# Fitting a minibinder to a bacterial N-acetyltransferase

The chemical problem at this site is that nonpolar and charged groups sit side by side. A binder has to cover isoleucines and aromatic rings while accommodating arginines, carboxylates and exposed backbone. The target is the bacterial [ribosomal protein bS18]-alanine N-acetyltransferase, and the binder is a 91-residue helical miniprotein ending in a flexible-looking, glycine-rich tail.

Target sequence: MDFYIKNVSKNDLAEILEIEKVCHARPWDEKAFNVEISKFFSALSFFFAARDKASDRLLGYIIADKIADYAHISNVAVAPEFRKNGIATGLLKQVERQVFAAGLSSLTLEVRENNEAALEMYKKFGYEIKGRRPKFYEDKYDGLIMWKRL

Starting binder: DAEKELEEILKKSPKAKELYEKAKKIAKSSNAKEKTIEILTNEDYSKEDRKYILKIASALRNVKNIDQELKASIIAILYIAAIGSGGEAGF

Modelled complex:
Amino acid sequence: MDFYIKNVSKNDLAEILEIEKVCHARPWDEKAFNVEISKFFSALSFFFAARDKASDRLLGYIIADKIADYAHISNVAVAPEFRKNGIATGLLKQVERQVFAAGLSSLTLEVRENNEAALEMYKKFGYEIKGRRPKFYEDKYDGLIMWKRL
Amino acid sequence: DAEKELEEILKKSPKAKELYEKAKKIAKSSNAKEKTIEILTNEDYSKEDRKYILKIASALRNVKNIDQELKASIIAILYIAAIGSGGEAGF
Repeated sequence: MDFYIKNVSKNDLAEILEIEKVCHARPWDEKAFNVEISKFFSALSFFFAARDKASDRLLGYIIADKIADYAHISNVAVAPEFRKNGIATGLLKQVERQVFAAGLSSLTLEVRENNEAALEMYKKFGYEIKGRRPKFYEDKYDGLIMWKRL
Repeated sequence: DAEKELEEILKKSPKAKELYEKAKKIAKSSNAKEKTIEILTNEDYSKEDRKYILKIASALRNVKNIDQELKASIIAILYIAAIGSGGEAGF
């Protein structure tokens, strides 16, 4: 699959909201995404989308927020029908590259303990489990806090 | 008045207020990542606490007498505590 990565703008929001609704048990609302777009213009967030080169369809997105001297991945999603095509890998590489270029030393995230695919992907990228939040997701699944030095 | 609104919300949840005070210190810290992980690992926020944490974050956006980078860091810590990340989805 041939895709490209771009900075997110307000024109992407309708497509982002459709993906968010199907990917997350508690989807963000439009206001939350608008906040992240505003933060990007002030260099306080990193917000990228992947689009199909042929159809220009939005395939996925990633958001990281600057916190002092590090960044936190607050959201990542790939449309279910396009998974296992390297899209999440491409988005993660882009955000890591831009966080490093901004002079930040590490990236953190949380992932539910039963999401084996996400855990395997983050481990392959050098993320390590550094903490655990009991039953954080849906009062059922622990949230694993993962960290990578860039 | 944004500061007055924030102060009223802080009175409603001692646990959310405690987190806000910690987040201010963490956002200025040279080891912010480690301190944030420590809080997230050791604290359990009820649904009611999370509601007020999000109200604090929303009110804080309108407070003008805080440095914008510092304010963004504080707000991000509050969101991580209350809702975590969607870093698990999409795989």

All structures and binding changes here come from computation, and none has been measured. Each variant is compared with the parent sequence, meaning the best design up to that point. Replacements always refer to the binder.

## Helix 5 and the tail

The first variant is A76L+S85G. Binder Ala76, in helix 5, rests on target Ile67, while Ser85 in the tail hydrogen-bonds to target Ile73, Glu110 and Tyr137. Our model suggests that the pair does not affect recognition of the target, so the parent sequence stays. Leu76 reaches target Asp65 as well as Ile67, and Gly85 keeps only a backbone hydrogen bond to Glu110. A gain at one position could be masking a loss at the other.

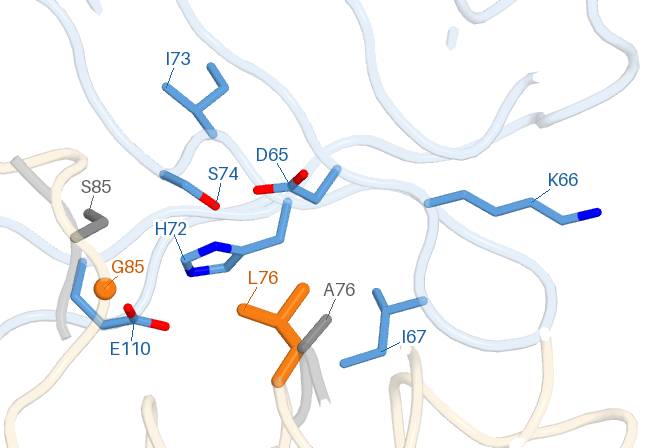
A76L+S85G near target Asp65, Ile67, Ile73 and Glu110, with old side chains in gray, new ones in orange and target residues in blue. Dashes in these pictures mark polar contacts in a single prediction; the discussion ignores those that don't recur across predictions.

Next comes A72D+F91Y. Binder Ala72, also in helix 5, only grazes target Lys39 and Leu44, whereas the terminal Phe91 lies among target Val76, Ala88, Ala117, Ala118, Met121 and Tyr122. Predicted binding is steady, and neither replacement is kept. Asp72 now sits against Lys39 and Leu44, but Tyr91 retains only Ala117. A hydroxyl may suit that largely nonpolar pocket poorly, with new hydrogen bonds elsewhere perhaps compensating.

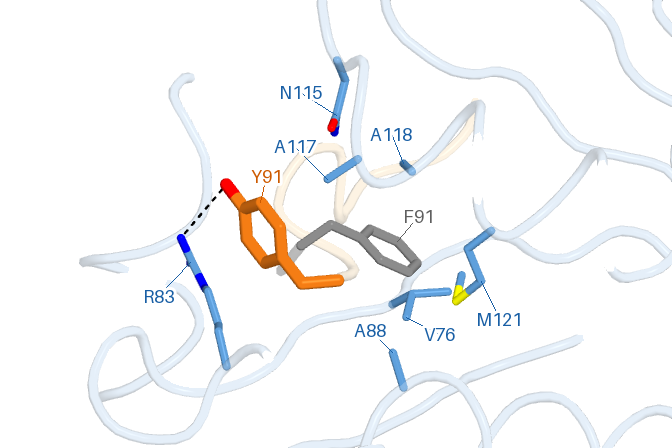
F91Y with target Val76, Ala88, Ala117, Ala118 and Met121.

A72V+I80V changes binder Ala72 again, along with Ile80, which leans on target His72 and hydrogen-bonds through its backbone to target Arg133. Put simply, the pair is expected to make the binder stick less tightly, and it is dropped. Val72 meets target Lys39 and Leu44, and Val80 preserves both old contacts, though binder Ser85 loses a backbone bond to target Glu110. Valine's modest helix propensity might contribute, but neither position can be singled out.

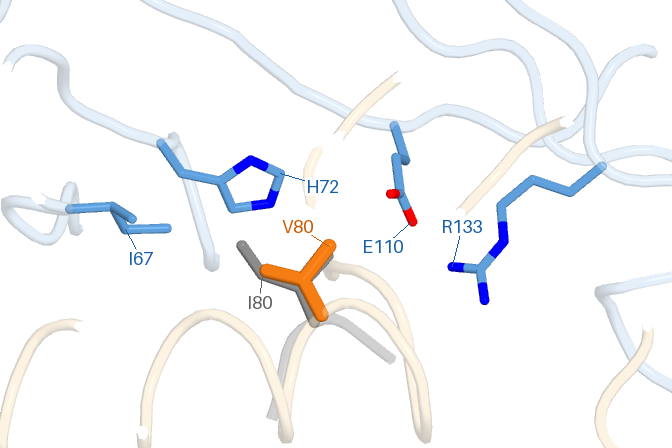
I80V with target Ile67, His72, Glu110 and Arg133.

G84S adds a side chain at the start of the tail, where binder Gly84 brushes target Ser74, Glu110, Arg133 and Phe136. The calculation suggests poorer binding, so glycine stays. Ser84 hydrogen-bonds to target His72 and Glu110, but its neighbour Ser85 gives up its own bonds to Glu110 and finds other partners. The added hydroxyl seems to disrupt an existing network.

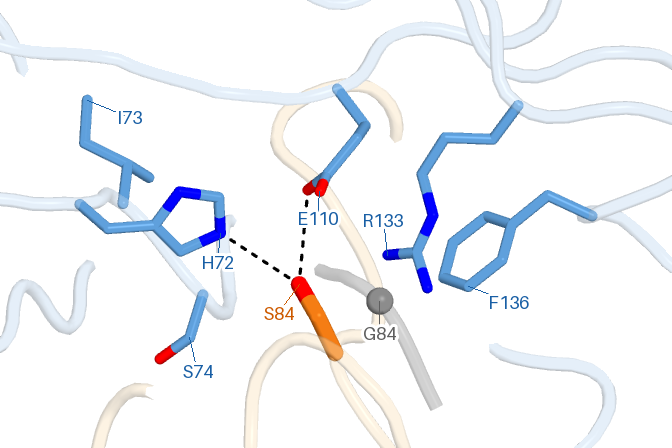
G84S with target His72, Ser74, Glu110 and Arg133.

## Helix 3 and the tail's charge

In T36E+E88K, binder Thr36 in helix 3 starts out hydrogen-bonded to target Tyr70. Binder Glu88 in the tail forms a salt bridge with target Arg112 and a backbone bond to Asn115. The model suggests that recognition is unaffected, and the parent sequence stands. Glu36 still bonds to Tyr70, but the pose shifts, and Lys88 pairs with target Glu20 while lying against His24, Trp28 and Asn75. The tail can apparently find a partner for either charge.

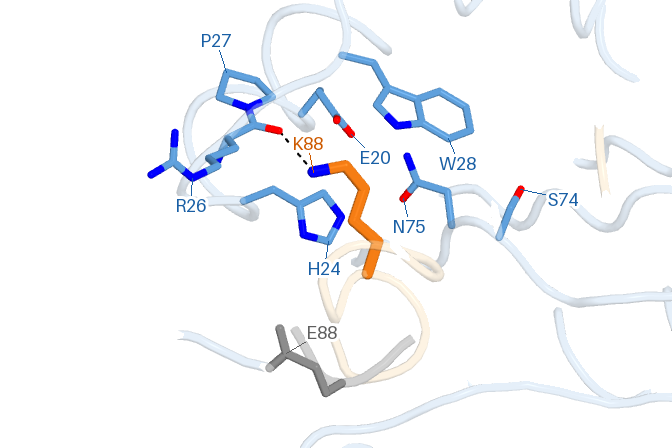
E88K, with the old binder laid onto the new pose, near target Glu20, His24, Trp28 and Asn75.

A32P+E88T replaces the same glutamate together with binder Ala32, which touches target Tyr70 from the start of helix 3. For this pair, computed binding holds level, and it is not carried forward. Pro32 contacts target Ala68, Asp69 and Tyr70, and Thr88 makes just a backbone bond to target His24. Proline is often comfortable in a helix's first turn, and the Arg112 salt bridge again looks dispensable.

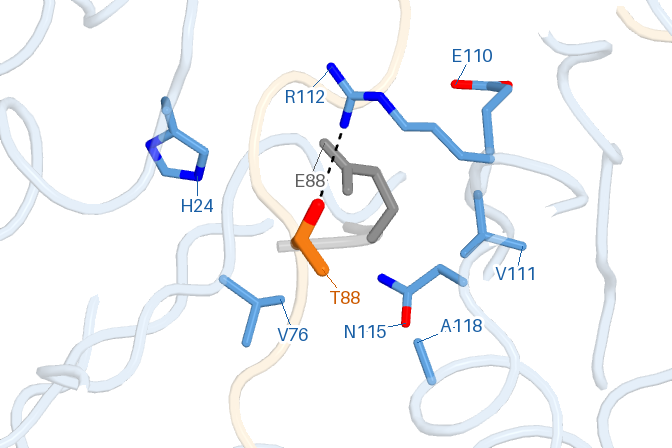
E88T with target His24, Glu110, Arg112 and Asn115.

A32K on its own puts a long, charged chain where that alanine meets target Tyr70. This is predicted to make the binder stick much less tightly, so it is discarded. Lys32 touches target Ala68 and Tyr70, while binder Leu40 loses target Ile145 and binder Arg50 comes close to the like-charged target Arg26. Plausibly, the spot lacks room for a long side chain and the helix has to adjust.

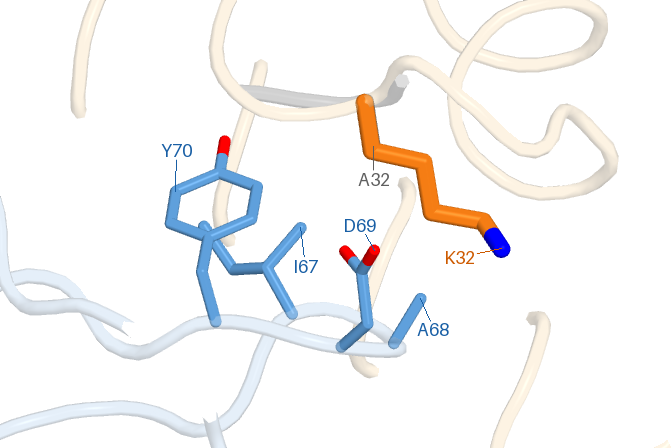
A32K with target Ile67, Ala68, Asp69 and Tyr70.

## Around target Arg133 and Phe136

A82G removes a methyl group from the end of helix 5, where binder Ala82 makes only glancing contact with target Phe136. The prediction is unchanged binding, and alanine is retained. Gly82 is equally peripheral, so the methyl probably contributes little.

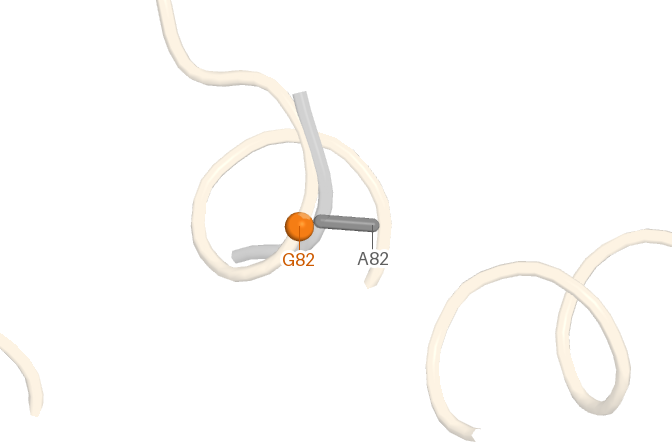
A82G, with no target residue close enough to be drawn.

L40P alters a helix 3 leucine that lies against target Arg133 and Ile145. Our model suggests that it severely hinders recognition, and it is rejected. Pro40 scarcely reaches Arg133, the pose shifts, and binder Lys33 loses its packing against target Tyr70, Ser106 and Thr108. Proline here both removes a hydrophobic contact and probably distorts the helix, and the two effects cannot be separated.

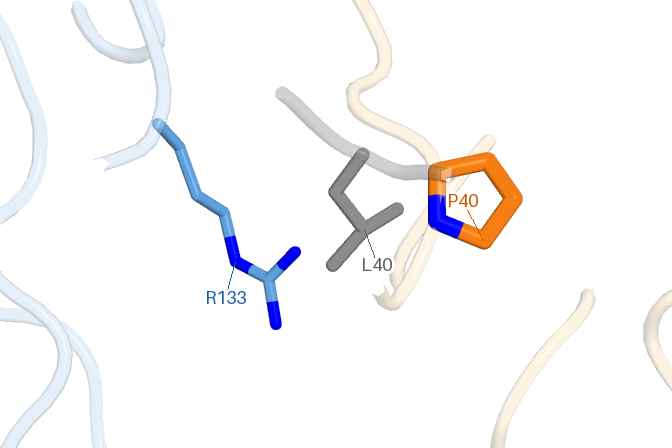
L40P, with the old binder laid onto the new pose, beside target Arg133.

A81P changes a helix 5 alanine whose backbone hydrogen-bonds to target Arg133. Modelled binding is far lower, so the parent sequence stays. Pro81 loses that bond, and binder Ser85 loses its bonds to target Glu110. Lacking an amide hydrogen, proline likely deforms the helix end that presents backbone to the arginine and positions the tail.

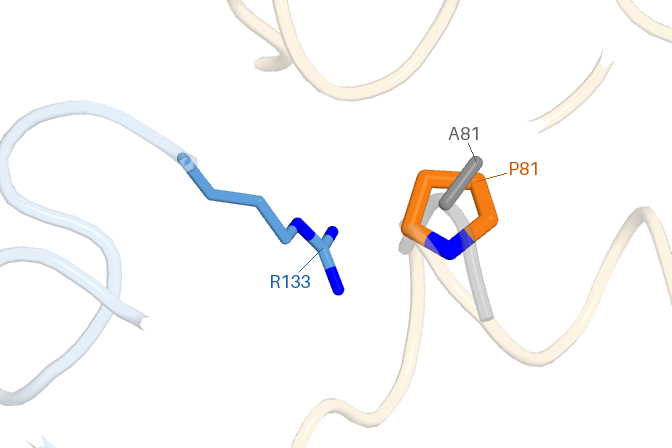
A81P beside target Arg133.

## The helix 5 face along target Lys66 and Ile67

E69G strips the side chain from binder Glu69, which touches target Leu44 and forms a salt bridge with target Lys66. The binder is expected to stick just as before, and the replacement is not kept. Gly69 has no salt bridge and hardly meets Leu44. The ion pair may be worth little because water competes for both charges.

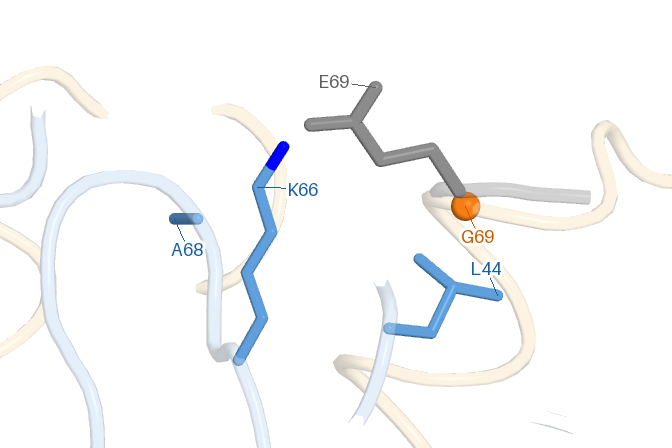
E69G with target Leu44, Lys66 and Ala68.

I77A shortens binder Ile77, which packs against target Ile67. The calculation points to much poorer binding, so isoleucine stays. Ala77 falls almost out of reach of Ile67, with no other contact changes. The likely cost is the loss of buried hydrophobic surface between the two isoleucines.

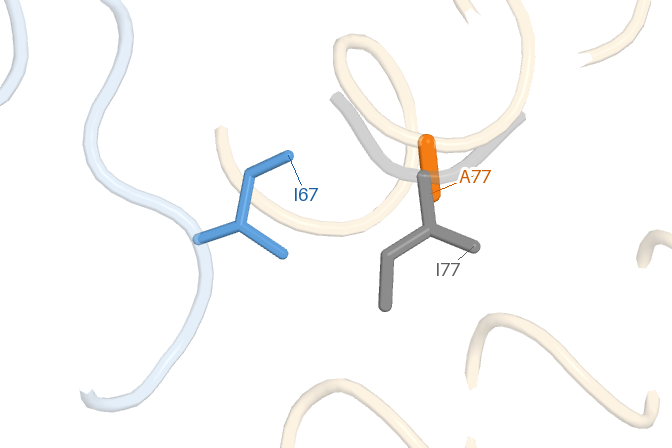
I77A beside target Ile67.

## The tail near target His24 and the tip of helix 3

G86P replaces a tail glycine that makes backbone-to-backbone hydrogen bonds with target Ser74 and Val76. The model suggests that it enhances recognition, and this variant becomes the parent sequence. Pro86 gives up those bonds and rests against target His24 and Asn75. Binder Gly87 takes over the bond to target Asn115 from Glu88, and binder Arg50 bonds to the backbone of target Phe136. Added nonpolar contact and a less flexible tail could both help.

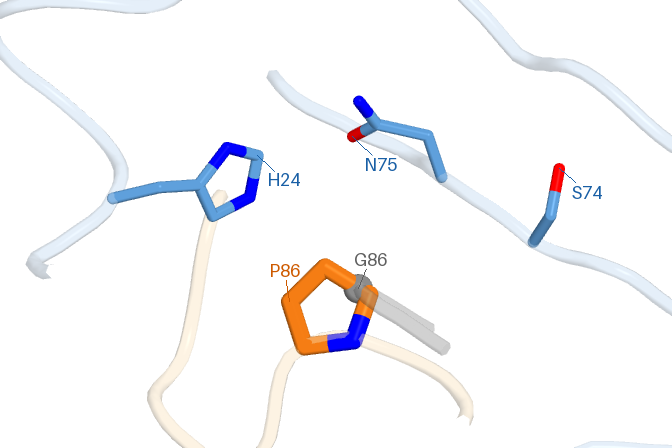
G86P with target His24, Ser74 and Asn75.

A32Y, made with Pro86 in place, returns to the binder alanine that touches target Tyr70. Predicted binding is far lower, and the variant is dropped. Tyr32 makes extensive contact with target Ile67 through Tyr70, including hydrogen bonds. However, binder Ser73 loses its bond to target Ala68, Lys33 leaves target Thr108, and Thr41 leaves target Gly131. As with lysine, extra bulk seems to unseat neighbouring contacts.

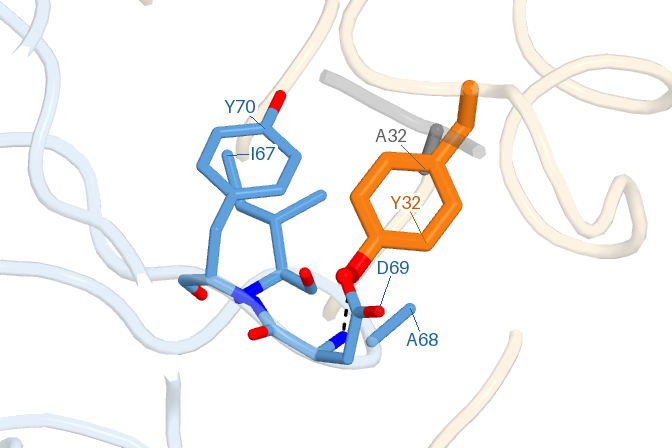
A32Y with target Ile67, Ala68, Asp69 and Tyr70.

P86L exchanges the binder proline lying against target His24 and Asn75 for leucine. This is predicted to leave the binder sticking about as tightly, so proline stays. Leu86 touches target His24 and Trp28 and restores the backbone bonds to Ser74 and Val76. Proline's rigidity therefore looks unnecessary, and the shared advantage over glycine may be a nonpolar side chain against His24.

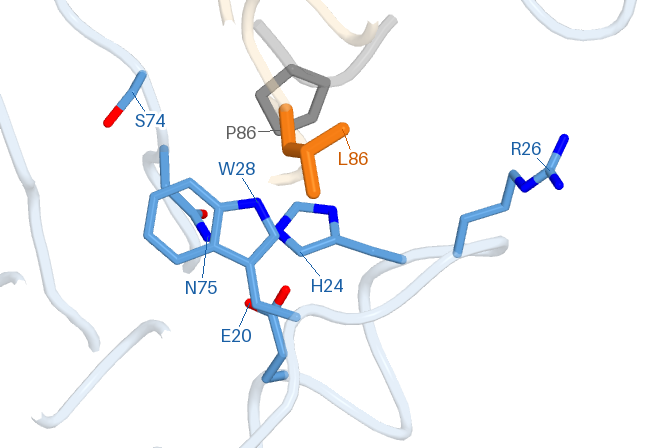
P86L with target His24, Trp28, Ser74 and Asn75.

## Either side of target Tyr70

K33A+I80E involves both helices. Binder Lys33 lies across target Tyr70, Ser106, Thr108 and Trp147 and hydrogen-bonds to Ser106, while Ile80 contacts target His72 and Arg133. The calculation suggests better binding, and both replacements are carried forward. Ala33 touches only Tyr70, and the backbones of binder Asn31 and Ala32 now bond to target Asp69. Glu80 keeps the old contacts and adds a hydrogen bond to Tyr70, despite sitting near the like-charged target Glu110. A closer approach by helix 3 or the new polar bond could explain the gain, but neither replacement is tested alone.

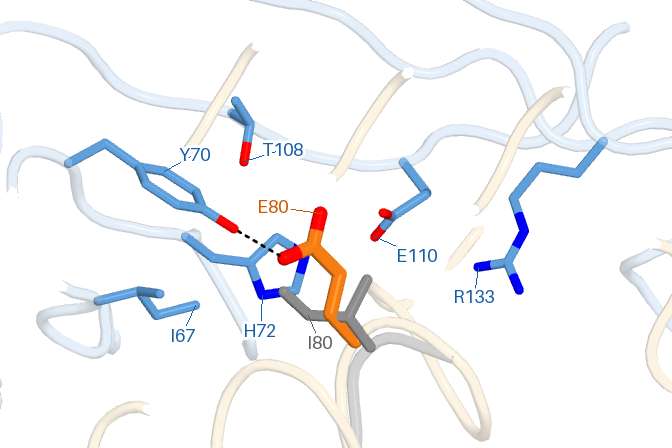
I80E with target Tyr70, His72, Glu110 and Arg133.

## What this target wants from a binder

The best design carries K33A+I80E+G86P. Its interface is modelled with confidence, and its predicted binding is far better than that of the starting binder.

Final binder: DAEKELEEILKKSPKAKELYEKAKKIAKSSNAAEKTIEILTNEDYSKEDRKYILKIASALRNVKNIDQELKASIIAILYEAAIGSPGEAGF

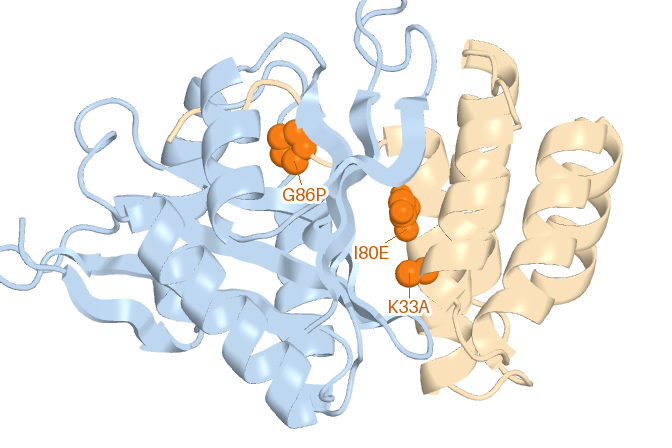
The whole final complex, with the target in pale blue, the binder in pale orange and side chains that differ from the start as orange spheres.

The predictions favor a large hydrophobic side chain at binder position 77 against target Ile67, and an intact helix 3 presenting Leu40 to target Arg133 and Ile145. Near target Tyr70 they favor a compact residue at binder position 32, and Ala33 in combination with Glu80. In the tail they favor glycine at 84 and proline or leucine at 86, against target His24. Binder Phe91 fills a nonpolar pocket, although its individual value is not established.

The salt bridges from binder positions 69 and 88 appear optional, as does the methyl at 82. The predictions argue against lysine or tyrosine at 32, proline at 40 or 81, alanine at 77, serine at 84, and the pair of valines at 72 and 80. They also counsel against judging a replacement by its own new contacts, since those can come at the expense of its neighbours.